The target is a putative alkaline phosphatase synthesis transcriptional regulatory protein, or one domain of it: MSELQKIVLAEDNSLLSSLLKFRLEKEGYKLLIADNGKKAIELIEEHKPELILTDIMMPFISGLEVISHVRYKLNMLTPIIVFSAAGQEEIVLKAFNLGATDFMSKPFSPNELVIRIKRLLR

The starting design is a 66-residue minibinder with three helices: MTLAEVRAELKEVAEEVHKIQGPRVTDKQLDEYADDMMDSGKSSEELKEFLRKLRREAIAKAKAAQ

Predicted starting complex, target first:
Amino acid sequence: MSELQKIVLAEDNSLLSSLLKFRLEKEGYKLLIADNGKKAIELIEEHKPELILTDIMMPFISGLEVISHVRYKLNMLTPIIVFSAAGQEEIVLKAFNLGATDFMSKPFSPNELVIRIKRLLR
Amino acid sequence: MTLAEVRAELKEVAEEVHKIQGPRVTDKQLDEYADDMMDSGKSSEELKEFLRKLRREAIAKAKAAQ
Repeated sequence: MSELQKIVLAEDNSLLSSLLKFRLEKEGYKLLIADNGKKAIELIEEHKPELILTDIMMPFISGLEVISHVRYKLNMLTPIIVFSAAGQEEIVLKAFNLGATDFMSKPFSPNELVIRIKRLLR
Repeated sequence: MTLAEVRAELKEVAEEVHKIQGPRVTDKQLDEYADDMMDSGKSSEELKEFLRKLRREAIAKAKAAQ
């Protein structure tokens, strides 16, 4: 039963998501990319990932709605890291109140992200 | 491919995307990604194919968002 741990990434910037996919797959994870919150919820429901990475500001369905759905509709305890822009402290507080596990400010180092992921997934 | 070639390719793609959508990844972060690519064990041909796909997809997505 040696399967790669799955990570769902909700990020609408395809340059960033493609670069993260390369790096995180190099680290041994399976990365599933959604470019909006609705697709992210679909991937989470279908694949039951071990970690969720979500931008807080996305078109249509925000990262806050993704967190809320995971915690209160799906009743999942899956770790969630939220990506935020500078000056979004109030939205970050809302994300934590909804059940986010951690956050990182954009722009962030891929090396730092990997360290946080490994700490959450061992 | 050399590290310098990978860095130049990533910088070109990022500049094209940033013209359309604004800056999303810094030059420092692009250097970090390039270092990871060179340390990945992938062949030069595999890296070239990844970078071609990256350019194609990132630019197409950025234009579609306009």

The site centres on a target helix that presents the hydrophobic Leu15, Leu16, Leu19 and Phe22, the polar Ser14 and Ser18, and the basic Arg23 and Lys26. On its flanks lie Glu11, Asp12, Asn13 and Asp35, and the stretch from Lys106 to Pro110. All structures and binding outcomes here are predictions from modelled complexes, not measurements. Each candidate is compared with the parent, the best design up to that point.

## Candidate 1

Q29R/E32K/K42R/L54N sharply reduces predicted binding, and no reliable pose emerges. In the parent, binder Gln29 hydrogen-bonds to the target backbone at Pro107 and Phe108, and binder Glu32 to target Ser109. Long cationic side chains may suit neither role, while Asn54 puts a polar group where leucine covered target Leu15.

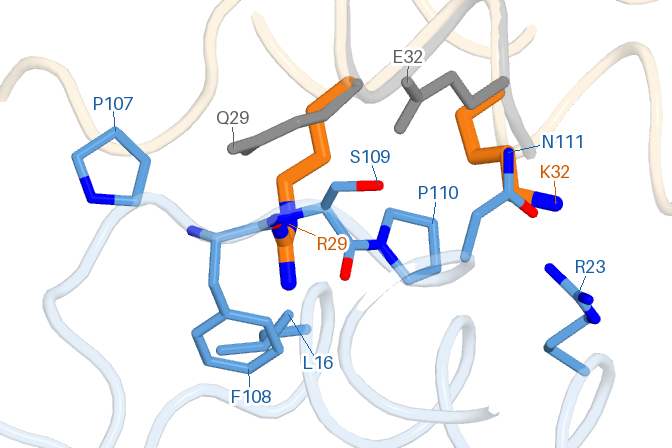
Q29R and E32K laid onto the parent's pose near target Pro107 to Pro110, with old side chains gray, new ones orange and target residues blue. Only one of the repeated predictions is pictured each time, with dashes for its possible hydrogen bonds; the text goes by what most predictions agree on, which may be fewer bonds.

## Candidate 2

With L10F/V13D/S40R/L47I, computed binding falls steeply and the binder cannot be placed with confidence. Binder Ser40 and Leu47 previously flanked target Phe22, where a bulky arginine may not fit. Asp13 could also hurt by bringing charge toward target Leu15.

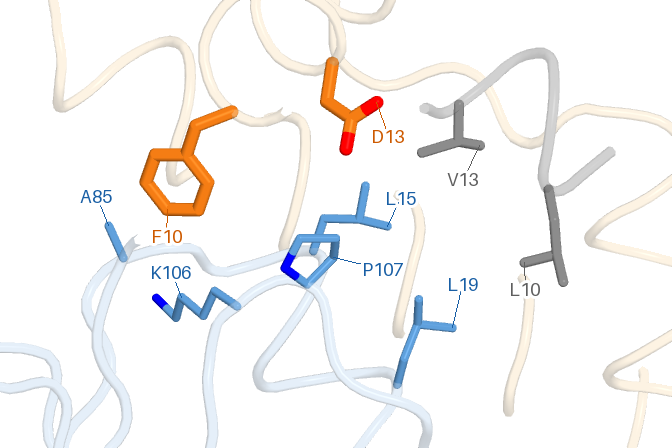
L10F and V13D laid onto the parent's pose near target Leu15 and Leu19.

## Candidate 3

L47H/L54E makes the modelled interaction much weaker, leaving the pose uncertain. These binder leucines rested against target Phe22 and Leu15, respectively. Polar or charged replacements probably make poor covers for such hydrophobic surfaces, since burying them means stripping away water.

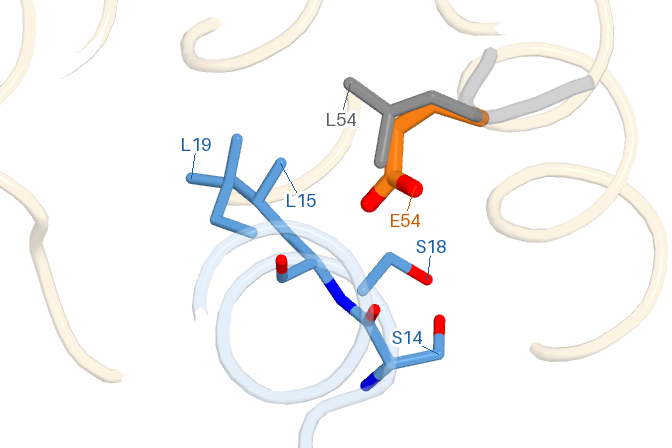
L54E laid onto the parent's pose near target Ser14, Leu15, Ser18 and Leu19.

## Candidate 4

A14P/V25A is expected to hurt badly, and it yields no dependable complex. Binder Ala14 only grazed target Leu15, but proline lacks a backbone NH and could disrupt helix 1. Alanine also shortens the loop side chain that reached target Leu15 and Leu16.

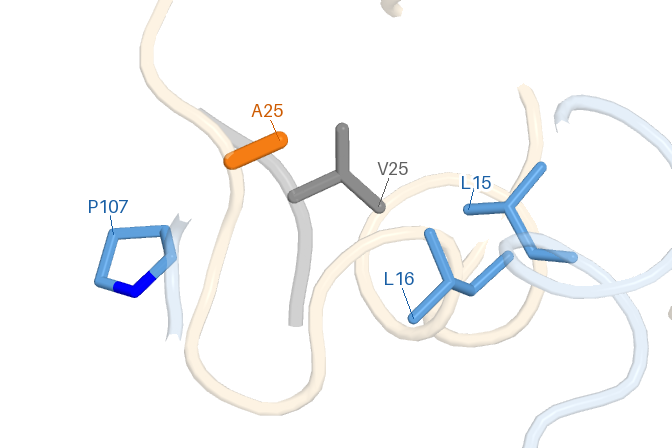
V25A laid onto the parent's pose near target Leu15, Leu16 and Pro107.

## Candidate 5

R24Y/Q29N/Y33Q/F50M is far inferior by the predicted score, with no trustworthy pose. It removes the binder's aromatic rings from target Leu19, Leu20 and Pro110 (Tyr33) and from target Phe22 (Phe50). Asn29 may also be too short for the backbone hydrogen bonds glutamine made.

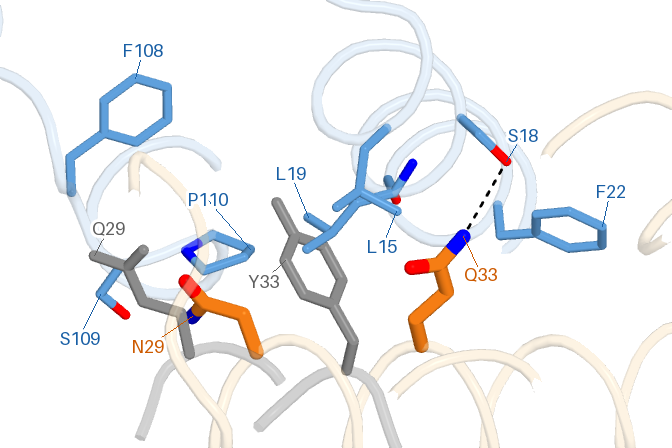
Y33Q and Q29N near target Leu19, Phe22 and Phe108 to Pro110.

## Candidate 6

Y33L/D36E improves predicted binding and becomes the parent. The pose shifts: where binder Tyr33 met target Leu19, Leu20 and Pro110, Leu33 lies along Leu15, Ser18, Leu19 and Phe22. Binder Glu36 keeps aspartate's salt bridge to target Lys26, loses the one to Arg23, and now touches Phe22.

Binder Val13 and Leu30 also settle against target Leu15, while binder Gln29 trades its packing against target Pro107 and Phe108 for Leu19. A closer fit to the hydrophobic helix plausibly explains the gain, though neither substitution can take the credit alone.

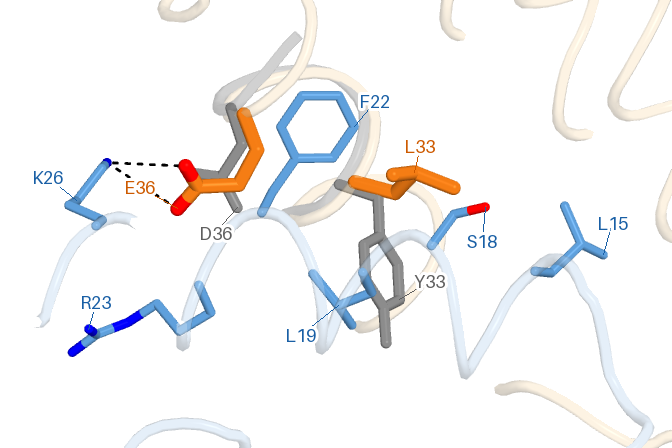
Y33L and D36E near target Leu15, Leu19, Phe22 and Lys26, with the old binder laid onto the new pose.

## Candidate 7

V13M/F50H leaves predicted binding essentially unchanged, so the parent stays. Binder His50 keeps phenylalanine's contact with target Phe22 and adds a hydrogen bond to Ser18. However, binder Met13 only brushes target Leu15, and binder Val25 and Leu33 lose contact with target Leu16 and Leu15, respectively. Gains and losses may cancel.

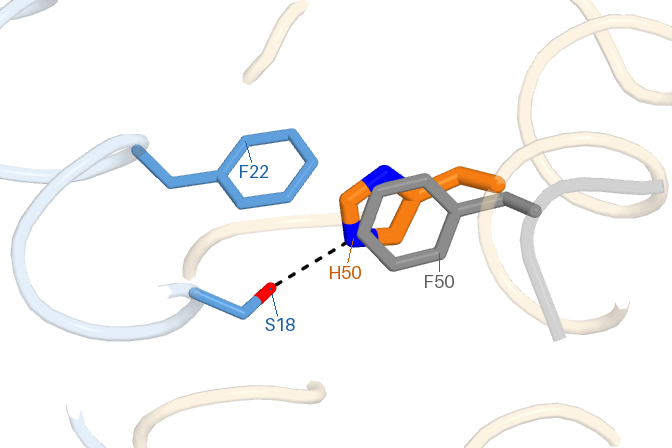
F50H beside target Ser18 and Phe22.

## Candidate 8

For L10Q/L33K, computed binding goes far down and no convincing pose is found. Binder Leu33 lay among target Leu15, Leu19 and Phe22, where a lysine's charge would probably be costly. Binder Leu10 had little target contact, but glutamine could disturb the binder's own packing.

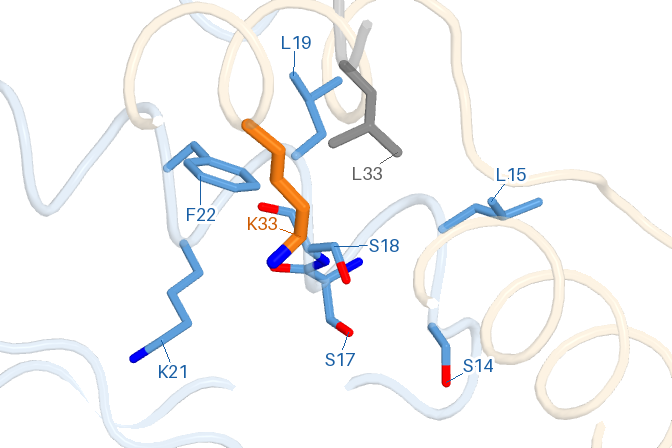
L33K laid onto the parent's pose near target Leu15, Ser18, Leu19 and Phe22.

## Candidate 9

The modelled interaction gets much weaker with V13M/R24E/D39E/S40A. Binder Glu39 still pairs with target Lys26 and binder Ala40 still meets target Phe22, though binder positions 13 and 30 loosen from target Leu15. Reversing the charge at binder position 24, near the acidic target Asp12, may contribute, but these modest contact changes do not fully explain the drop.

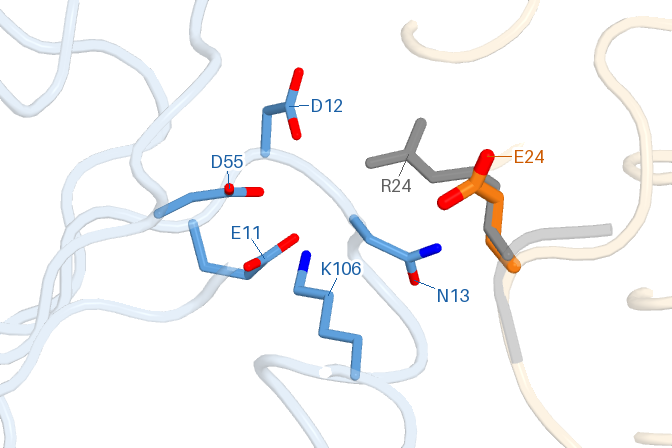
R24E near target Glu11, Asp12, Asn13 and Lys106.

## Candidate 10

Q29R/L30M/L33M/D39S greatly reduces predicted binding and leaves the binder's placement unresolved. Serine cannot replace the salt bridge from binder Asp39 to target Lys26, and Arg29 may upset the hydrogen bond to the target's Phe108 backbone. The methionines remain hydrophobic but could fit target Leu15 less well than the leucines did.

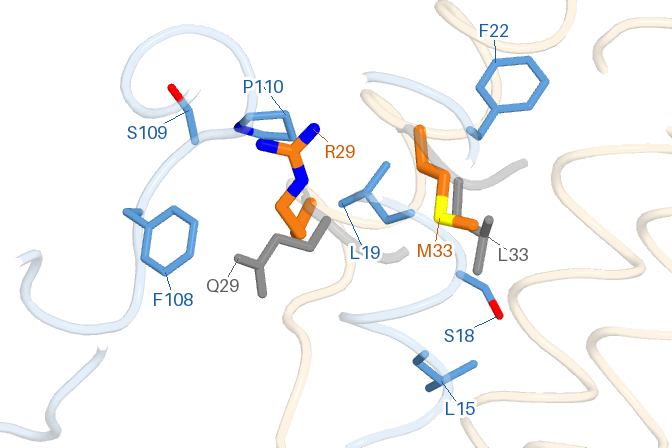
Q29R and L33M near target Leu15, Leu19, Phe22 and Phe108.

## Candidate 11

E57P/A65R is expected to hurt greatly. Both binder positions had only slight target contact, and neither new residue makes a lasting one. Binder Leu54 leaves target Leu15 and binder Lys61 leaves target Ser14 and Asp35, despite new hydrogen bonds from binder Gln21 and Pro23. This pattern suggests that proline distorts helix 3.

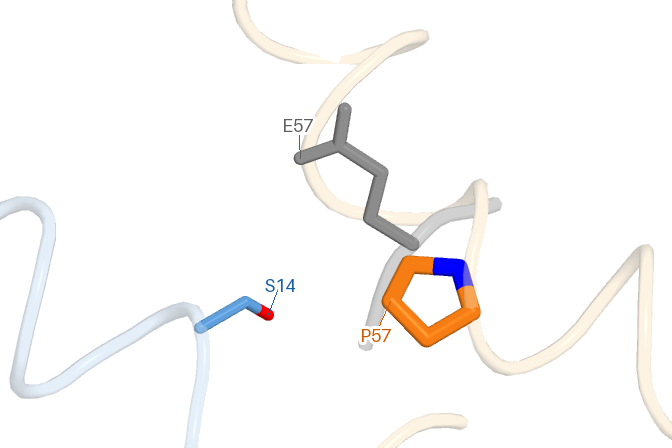
E57P beside target Ser14.

## Candidate 12

By the predicted score, R24K/Q29K is far inferior, and its pose is unreliable. Binder position 24 keeps its charge and had scant contact anyway. The likelier problem is Lys29, which places a charge where glutamine lay against target Leu19 and hydrogen-bonded to the Phe108 backbone.

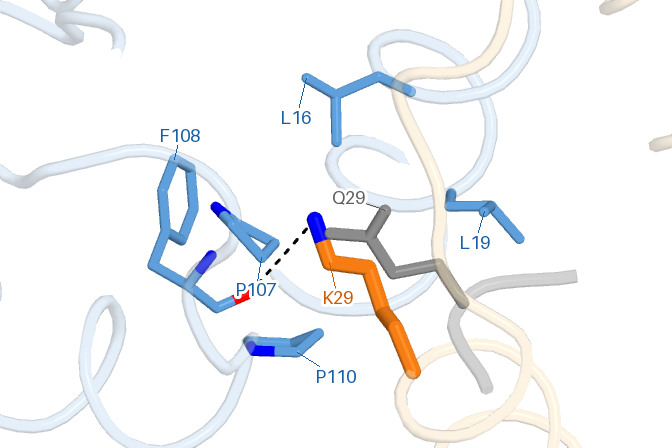
Q29K near target Leu16, Leu19, Pro107 and Phe108.

## Candidate 13

Computed binding goes down with E57L/A65F. Binder Leu57 skims target Ser14 as glutamate did, while binder Phe65 gains packing against target Pro59 and Phe60. Meanwhile, binder Val25 and Leu33 lose target Leu16 and Leu15, respectively. Candidate 7 tolerated those same losses, so the contacts leave this decline unexplained.

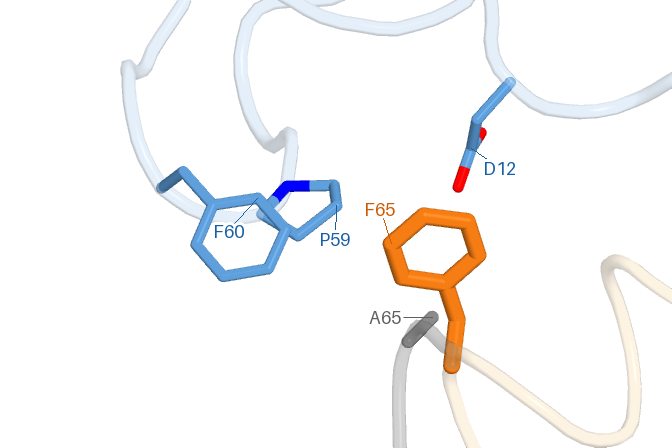
A65F near target Asp12, Pro59 and Phe60.

## Candidate 14

V6K/V17I/H18N/F50H makes the modelled interaction stronger, and all four substitutions pass into the new parent. Binder Ile17 and Asn18 both reach target Leu15, which their predecessors in the previous parent did not steadily touch. Binder His50 again combines contact with target Phe22 and a hydrogen bond to Ser18, while binder Lys6 stays off the interface.

Elsewhere, binder Gln21 hydrogen-bonds to target Ser14 and binder Leu47 meets target Phe22. Binder Val13 and Leu30 loosen from target Leu15, and binder Gln29 loses its backbone hydrogen bond. Since F50H brought no net gain in candidate 7, the helix 1 substitutions may matter, but none is isolated.

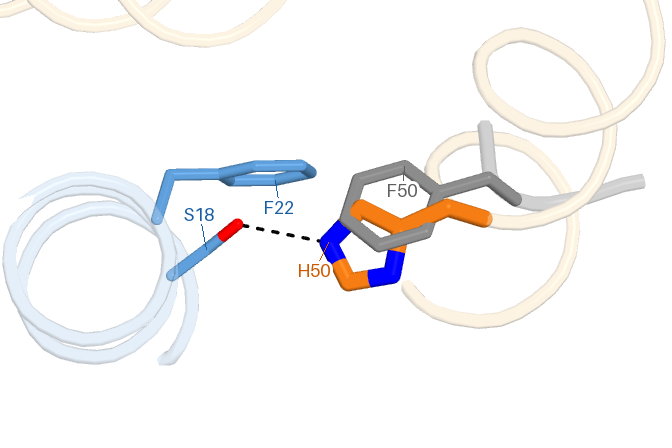
F50H with target Ser18 and Phe22.

## Candidate 15

With L30Q/L33E/E36I/D39N, predicted binding is drastically reduced and no credible pose remains. Binder Glu36 formed salt bridges with target Arg23 and Lys26, and binder Asp39 with Lys26. Both charges disappear, while a new one at binder position 33 would face target Leu19 and Phe22, a likely mismatch in both places.

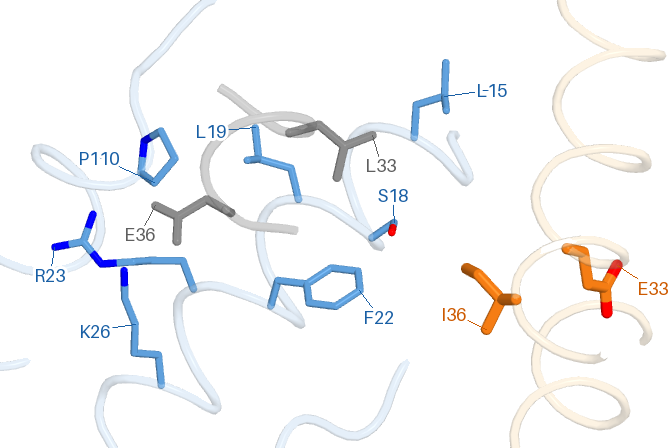
E36I and L33E laid onto the parent's pose near target Leu19, Phe22, Arg23 and Lys26.

## Candidate 16

R24D/Q29H/E32D/L47I sends computed binding far down. Binder Arg24 had a salt bridge to target Asp12, whereas Asp24 sits near the like-charged target Glu11. The shorter binder Asp32 loses target Ser109 and Pro110, binder Ile47 loses target Phe22, and the salt bridges of binder Glu36 to target Arg23 and binder Asp39 to target Lys26 break. These losses apparently outweigh binder His29's new hydrogen bond to the target's Phe108 backbone.

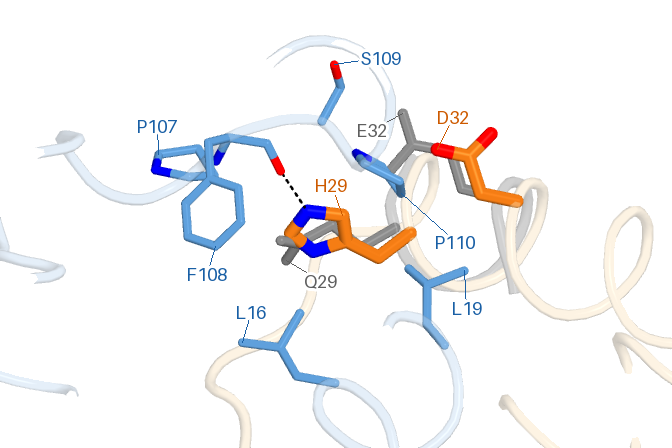
Q29H and E32D near target Leu19 and Pro107 to Pro110.

## Candidate 17

V25A/Q29N/L33E/E36A weakens the modelled interaction severely, with no well-defined complex. Binder Ala25 offers less surface to target Leu15, and binder Ala36 cannot pair with target Arg23 or Lys26. Glutamate again replaces binder Leu33, probably a poor partner for target Leu19 and Phe22.

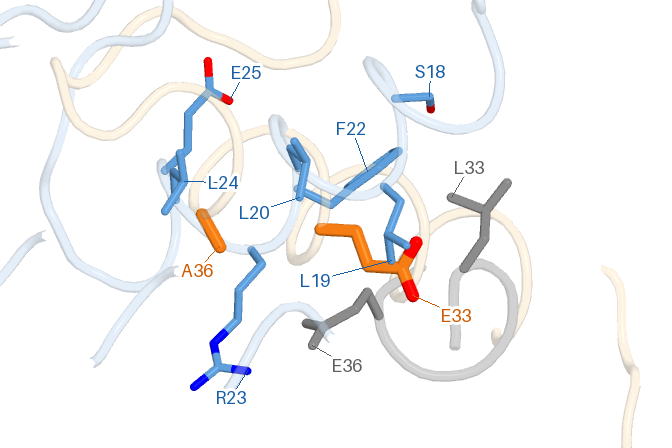
L33E and E36A laid onto the parent's pose near target Leu19, Phe22 and Arg23.

## Candidate 18

A14G/Q21E/T26F/Q29W is expected to hurt substantially, and the pose becomes doubtful. Large rings at binder positions 26 and 29 may crowd target Pro107, which binder Thr26 touched. Glutamate removes the amide with which binder Gln21 hydrogen-bonded to target Asn13 and Ser14, and glycine could loosen helix 1.

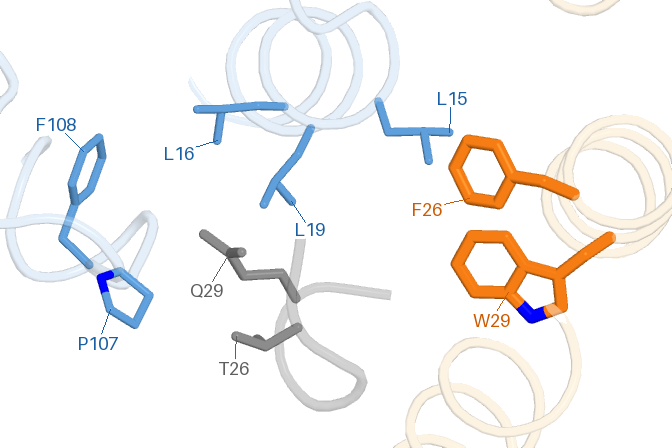
Q29W and T26F laid onto the parent's pose near target Leu16, Leu19, Pro107 and Phe108.

## Candidate 19

Predicted binding holds about level with V13M/K63R, and the parent is retained. Neither binder position has lasting target contact before or after. Binder Gln29 regains its hydrogen bond to the target's Phe108 backbone, without a clear benefit.

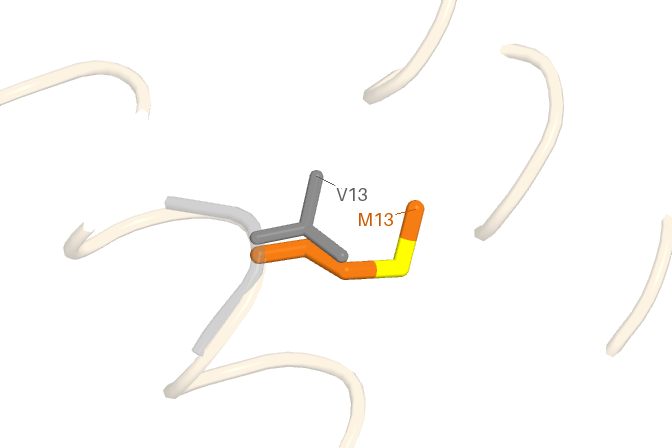
V13M, with no target residue close enough to be drawn.

## What the target wants

The best design is candidate 14, which carries V6K/V17I/H18N/Y33L/D36E/F50H and has a confidently modelled interface and far better predicted binding than the start: MTLAEKRAELKEVAEEINKIQGPRVTDKQLDELADEMMDSGKSSEELKEHLRKLRREAIAKAKAAQ

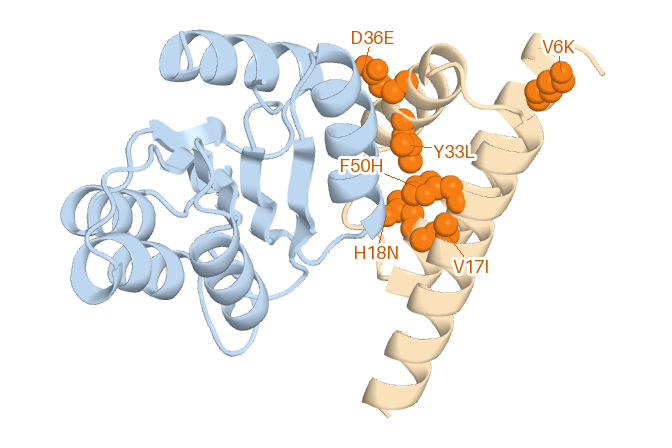
The whole final complex, with the target pale blue, the binder pale orange and side chains that differ from the start as orange spheres.

The predictions favor close, uncharged cover for the target's hydrophobic helix. Binder Ile17, Asn18 and Val25 surround target Leu15, and binder Leu33 spans target Leu19 and Phe22. Binder Met37 and Leu47 add hydrophobic contact with Phe22, while binder His50 offers both a ring for Phe22 and a hydrogen bond for target Ser18.

Around that patch, they favor complementary polar groups: acids at binder positions 36 and 39 for target Arg23 and Lys26, binder Arg24 for target Asp12, binder Lys61 for target Asp35, and binder Gln21 for target Asn13 and Ser14. Binder Thr26 and Glu32 cover the target's Pro107 to Pro110 edge.

The predictions argue against charged or polar residues at binder positions 33 and 54, acids at 24, loss of the acids at 36 and 39, and proline within helices. Every candidate replacing binder Gln29 also fares much worse, so keeping it is prudent. Because all these substitutions came in groups, the advice for any single position remains an inference.